A tryptophan, the only one in its chain, sits on a helix at one end of this binding site on an alphaproteobacterial acyl carrier protein. The binder was a nanobody. All structures and binding effects described here were predicted by computer, not measured in a laboratory.

Target sequence: MTTPLTDAETLRAWLKSYISAVLDLEADTVSTAVPFDSYGLDSVEAVIMAGVMEEEFSIRIDPTMVFEDPSIDGLVKALQGAGLVR

Starting nanobody, numbered sequentially along the chain rather than by an antibody scheme: QVQLVESGGGLVQAGGSLRLSCAASGFAVSDAHSRWYRQAPGKEREWVAAINARRGTTYYADSVKGRFTISRDNAKNTVYLQMNSLKPEDTAVYYCNVIRLESNGLWYKYWGQGTQVTVSA

Co-folded model of the target and the binder:
């Protein structure tokens, strides 16, 4: 009946694919450990990305989760801490 | 086969209005995250507005907020950009863009060919 939480590995792959498509980058050039702006994802696009995640995963994402540690790893860790990703 | 065709551009005096259309085929606009970008001569392409797939949440660049409205008509499979209070600095080629998650689990980005908007003083 209930859908299991998305695991962190799946979410990292999703984020790499999304960011790669939005920015016309090769997926292997999108590091999960570096800040979003290091490869050109600005704060507006990051907010839009969070909105896309909310729709795709049926979750709520506090904007502070995106900007506190603004990297793929930072966002995944914040979502894990909120109980939204396992 | 995904296709996006923009229309509705043209020449307009400052203070005027235009509505751009982006007619989509090969997918439903209700299943895609749609955006408008623009590129002025000698400048980099910049994001203007976005509308998310299911909820239809909208986002705007600060430079157009309060003047431009993105919307869509799912029955016509078309995304719109209503541009009011136009200024000469809005002169650009406007591009429709969609981002879709395909059945293979990967995101793909698609562009239209663009439509010219020219705002005279």
């Amino acid at each position: 009946m209930t859908t299991p939480l998305t695991d962190a590995e799946t979410l990292r792959a999703w984020l790499k694919s999304y960011i790669s498509a939005v920015l016309d980058l090769e997926a292997d050039t999108v590091s999960t450990a570096v800040p979003f702006d290091s490869y050109g994802l600005d704060s507006v696009e990051a907010v839009i990305m969070a909105g896309v995640m909310e729709e795709e995963f049926s979750i709520r994402i506090d904007p502070t989760m995106v900007f506190e540690d603004p990297s793929i790893d930072g966002l995944v860790k914040a979502l894990q801490g909120a109980g939204l990703v396992r | 086969q995904v296709q996006l065709v923009e229309s509705g551009g043209g020449l307009v005096q400052a203070g005027g209005s235009l509505r751009l259309s982006c007619a989509a085929s090969g997918f439903a606009v209700s299943d895609a995250h749609s955006r408008w970008y623009r590129q002025a001569p000698g400048k980099e392409r910049e994001w203007v507005a976005a509308i998310n797939a299911r909820r239809g949440t909208t986002y705007y660049a600060d430079s157009v907020k309060g003047r431009f409205t993105i919307s869509r008509d799912n029955a016509k499979n078309t995304v719109y950009l209503q541009m009011n209070s136009l200024k000469p600095e809005d002169t650009a080629v406007y591009y429709c863009n969609v981002i879709r998650l395909e059945s293979n689990g990967l995101w793909y980005k698609y562009w239209g060919q663009g439509t010219q908007v020219t705002v005279s003083a």

At the start, the nanobody's CDR3 lay against the target helix bearing W14, S17, Y18, A21 and V22. Its CDR1, CDR2 and framework W47 covered a second helix, running from target V44 to E56. Each variant was compared with the current lead, the best design up to that point.

Introducing W107R sharply lowered the predicted affinity. The CDR3 tryptophan had spanned both target helices, touching W14, S17, Y18, V52 and E56. Arginine kept only W14 and S17, suggesting that a flexible, charged chain was a poor substitute for a ring on this largely hydrophobic patch.

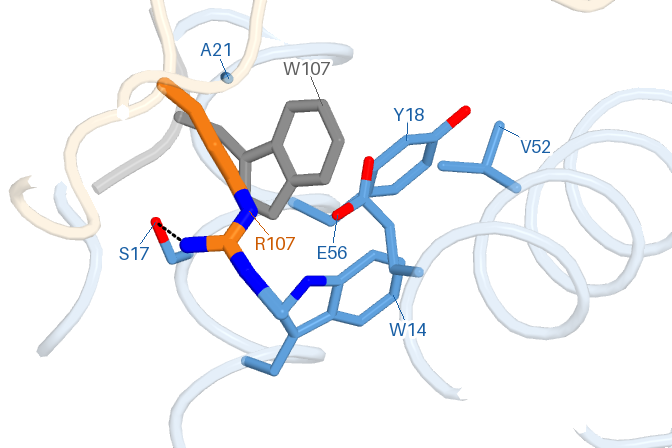
W107R near target W14, S17, Y18, V52 and E56, with the old side chain gray, the new one orange and target residues blue. The close-ups each come from a single predicted structure, whose polar contacts are dashed; a bond that most other predictions lack is treated as absent in the text.

Under A53N+R55Q+G56D, the modelled interface became weaker. These CDR2 substitutions preserved the backbone hydrogen bonds to target E55, so contacts did not explain the decline. Removing a positive charge and adding a negative one beside an acidic surface may have been responsible.

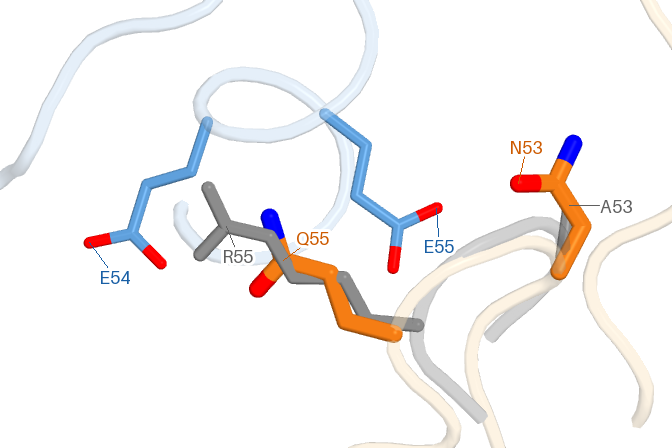
R55Q and A53N beside target E54 and E55.

Scoring Y59E+I99W+Y108F suggested much poorer binding. The complex could not be placed reliably, leaving the new contacts unknown. Binder Y59 had rested on target V47 and I48, and binder I99 on Y18 and V22. Charge on the first patch or bulk on the second could have been disruptive.

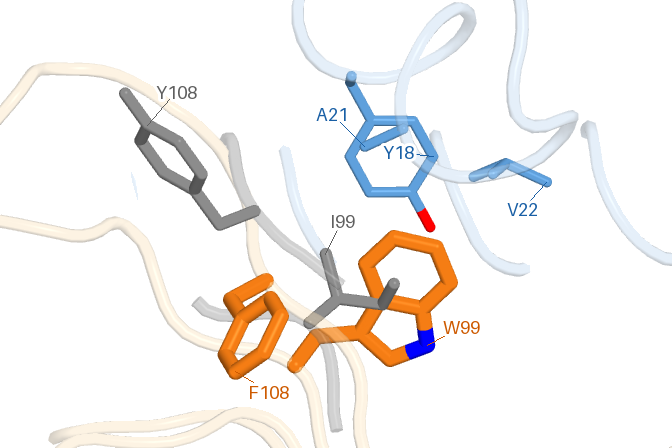
I99W and Y108F with target Y18, A21 and V22.

Introducing H33K+R35H greatly reduced the computed affinity, and no dependable binding geometry emerged. In CDR1, H33 had touched target V52, while R35 had hydrogen-bonded to target Y18 and formed a salt bridge with E45. Histidine, shorter and mostly neutral, was unlikely to replace that arginine, although H33K may also have contributed.

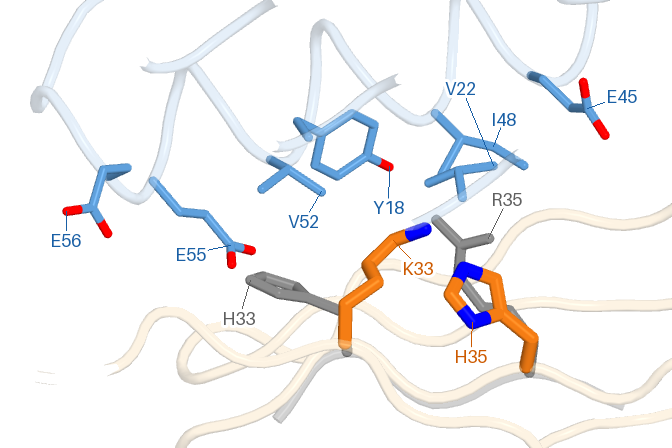
H33K and R35H among target Y18, E45, V52 and E56.

Under I99L+L106E+W107F, the predicted interface became stronger. Binder L99 added target A21 to its contacts with Y18 and V22, and E106 formed a hydrogen bond with target S17, which leucine had only grazed. F107 gave up target V52 and E56 but kept a ring against W14 and Y18. No substitution could be credited alone, and all three entered the current lead.

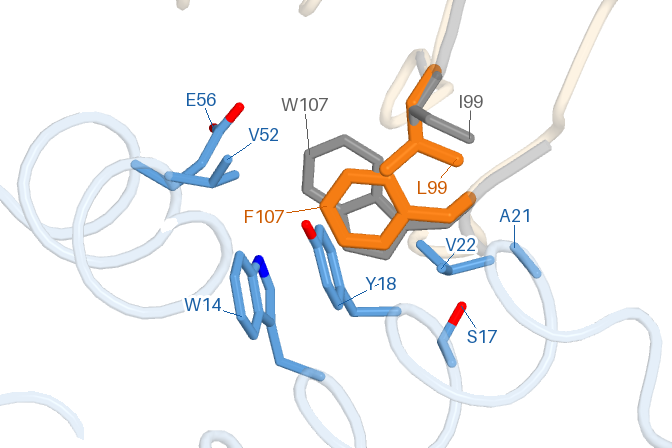
W107F and I99L against target W14, S17, Y18, A21 and V22.

Scoring Y59V+F107M suggested far poorer binding, with no trustworthy model of the complex. Binder Y59 had covered target I48, and F107 had covered W14, S17 and Y18. Both replacements were hydrophobic, so the loss of reach or of flat aromatic shape was a plausible cause.

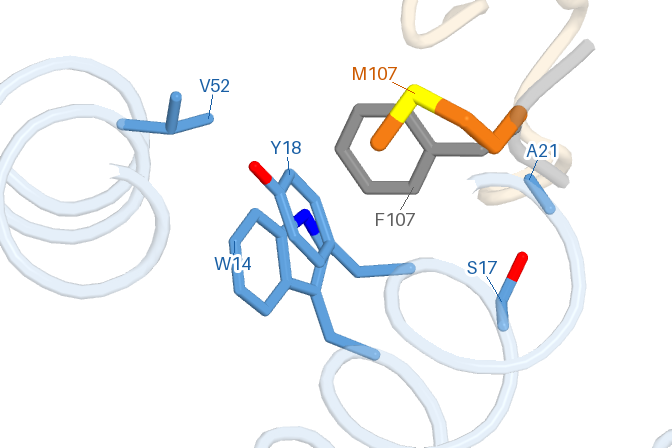
F107M near target W14, S17 and Y18.

Introducing H33N+R54Y lowered the predicted affinity. Binder N33 still touched target V52 but lacked the hydrogen bond that histidine made to E56 in the current lead. Binder Y54 leaned on target E55 without arginine's backbone hydrogen bonding. Either polar loss could have mattered.

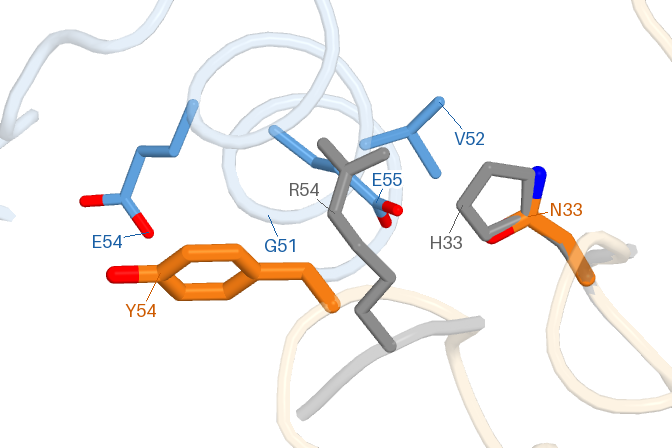
R54Y and H33N near target V52 and E55, with the old binder laid onto the new pose.

Under N52Y+L101W, the computed interface became much weaker, and the nanobody's position was uncertain. Binder N52 had only skimmed target I48, G51, V52 and E55, as L101 had skimmed W14 and E56. One or both large rings may have exceeded the space available.

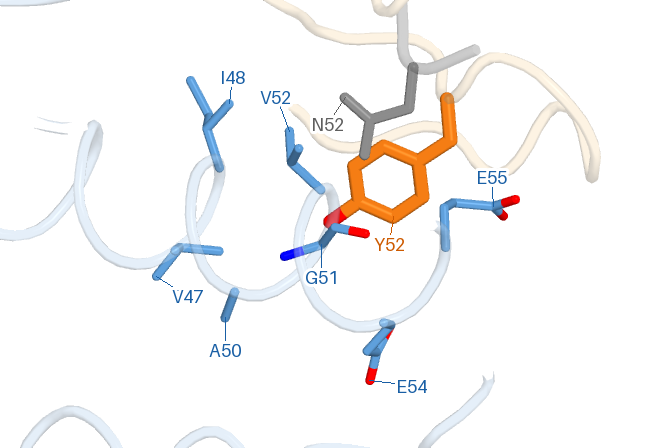
N52Y facing target I48, G51, V52 and E55.

Scoring L99Q suggested poorer binding. Glutamine kept target V22 but lost Y18 and A21, and binder K109 lost its hydrogen bond to the V22 backbone. With only one residue changed, the likely lesson was that this patch preferred a nonpolar side chain to an amide of similar size.

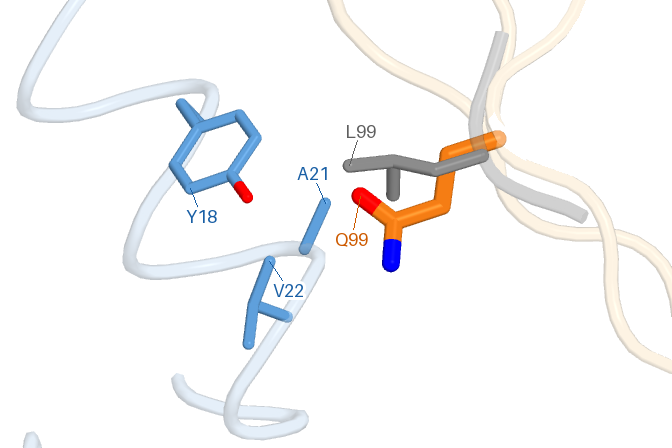
L99Q beside target Y18, A21 and V22.

Introducing L99F+E106H reduced the modelled affinity. Binder F99 touched target A21 and V22 but not Y18, and H106 lost the hydrogen bond to target S17. A rigid ring may have fitted less well than leucine, though the two effects could not be separated.

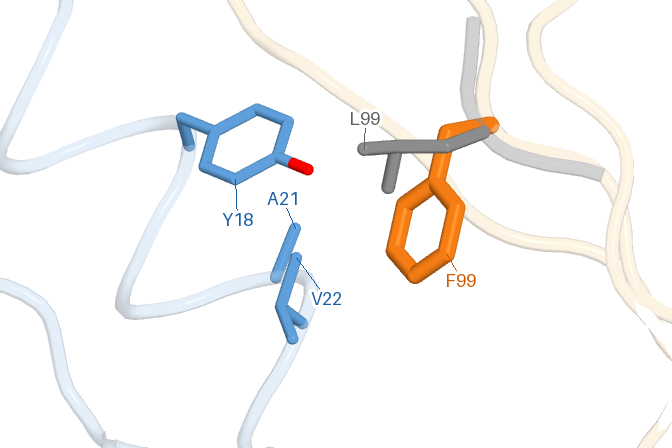
L99F with target Y18, A21 and V22.

Under N52L+A53G, the predicted interface became stronger. Binder L52 settled against target I48, G51 and V52, where the absence of a side chain on glycine plausibly left room for it. Binder G53 lost a backbone hydrogen bond to target E55, but binder R55 gained a salt bridge to that glutamate, and F107 reached target V52. Both substitutions joined the current lead.

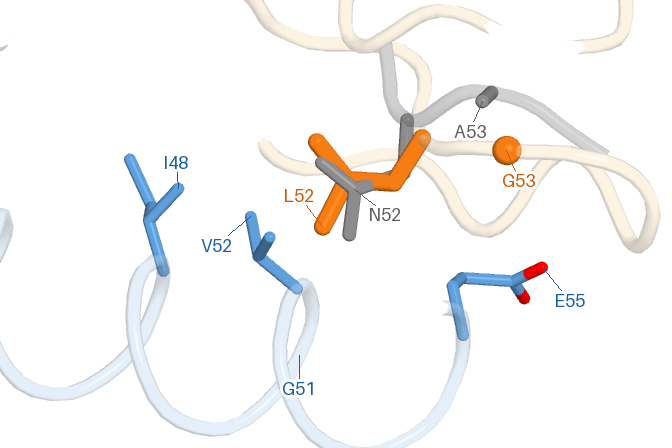
N52L and A53G against target I48, G51, V52 and E55.

Scoring L52G+L101S+E106S suggested much poorer binding. Glycine abandoned the hydrophobic contacts of binder L52, S106 no longer hydrogen-bonded to target S17, and binder R55 lost its salt bridge to target E55. New contacts, including a hydrogen bond from S101 to target E56, apparently did not compensate.

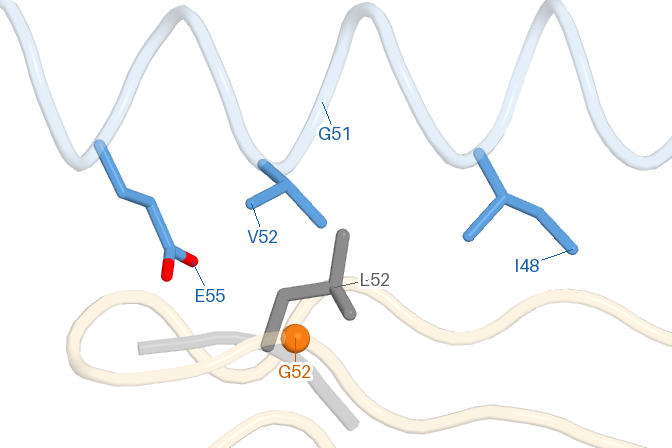
L52G near target I48, G51, V52 and E55.

Introducing R54G raised the predicted affinity, and it was carried into the current lead. Binder position 54 lost its backbone hydrogen bond to target E55, while binder L52 exchanged target I48 for E55 and L99 recovered a lapsed contact with A21. These shifts did not clearly explain the gain, but glycine may have let CDR2 adopt a more comfortable turn.

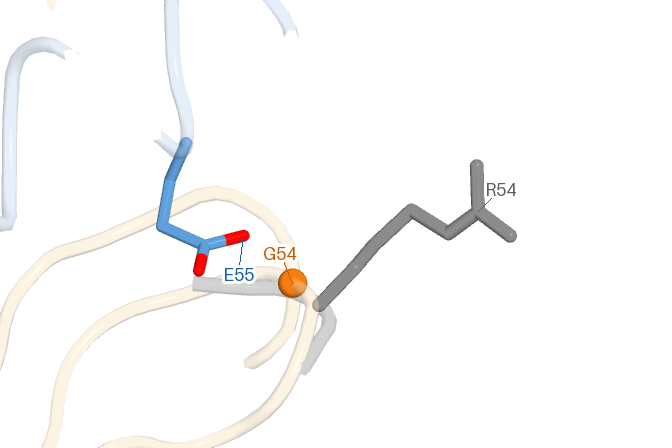
R54G beside target E55.

Under R55W+T57Y, the computed interface became weaker. Binder W55 lay against target E54, E55 and S58, Y57 touched G51 and hydrogen-bonded to E54, and the CDR2 backbone gained bonds to E55. However, arginine's salt bridges to target E54 and E55 disappeared, suggesting that charge pairing was worth more here than added contact.

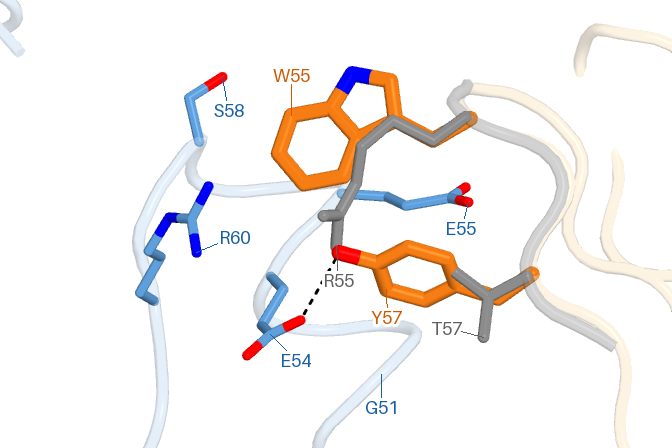
R55W and T57Y near target G51, E54, E55, S58 and R60.

Scoring L99S suggested poorer binding. Leucine had covered target Y18, A21 and V22, whereas serine made no lasting contact. It was probably too short and too polar for this surface, in keeping with the glutamine result.

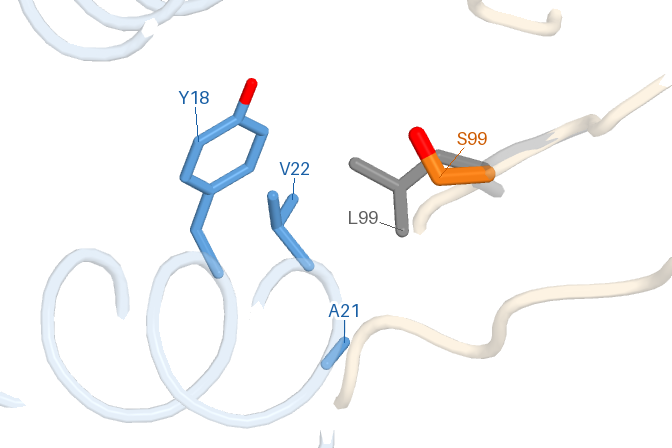
L99S facing target Y18, A21 and V22.

Introducing G53D+L99F sharply lowered the predicted affinity. Binder D53 brought a negative charge close to target E55, F99 again missed target Y18, and binder L101 lost target E56. Repulsion may have compounded imperfect packing, but neither substitution was tested alone.

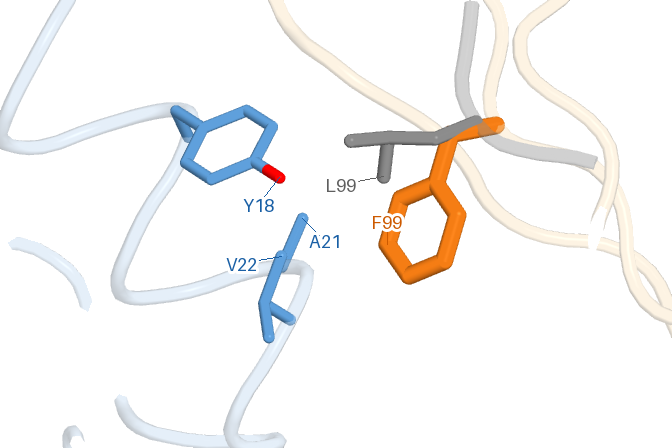
L99F near target Y18, A21 and V22.

The best design overall carried N52L+A53G+R54G+I99L+L106E+W107F. Its predicted binding was far better than that of the starting nanobody, and its interface was modelled with confidence.

Final sequence: QVQLVESGGGLVQAGGSLRLSCAASGFAVSDAHSRWYRQAPGKEREWVAAILGGRGTTYYADSVKGRFTISRDNAKNTVYLQMNSLKPEDTAVYYCNVLRLESNGEFYKYWGQGTQVTVSA

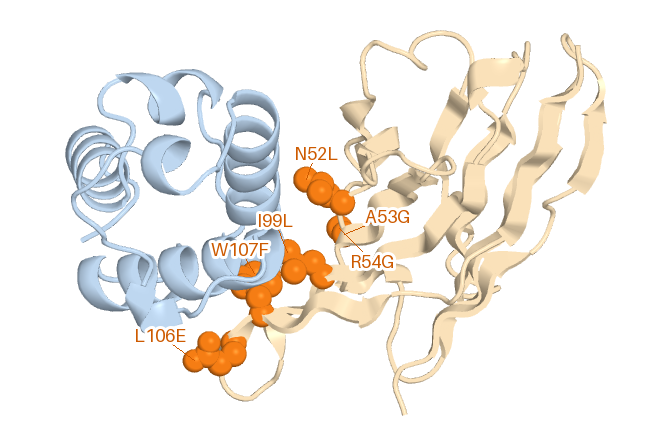
The final complex, with the target pale blue, the binder pale orange and side chains that differ from the start as orange spheres.

Taken together, the predictions favored well-fitted hydrophobic side chains at the center of the site. Binder position 107 did best with an aromatic ring against target W14 and Y18, position 99 with leucine on target Y18, A21 and V22, and position 52 with leucine over target G51 and V52. Binder W47 and Y59 covered target I48 in both the starting and final designs.

Around that center, the favored designs matched the target's polar groups. Binder R35 paired with target E45 and Y18, R55 with E54 and E55, H33 with E56, E106 with S17, and K109 with D24. Glycine suited binder position 54, and was also retained at 53.

The clearest things to avoid, by these predictions, were arginine at binder position 107 and polar residues at 99. Evidence from combined substitutions also argued against acidic residues in CDR2, removing the arginine at 35 or 55, replacing Y59, and placing large rings at 52, 99 or 101.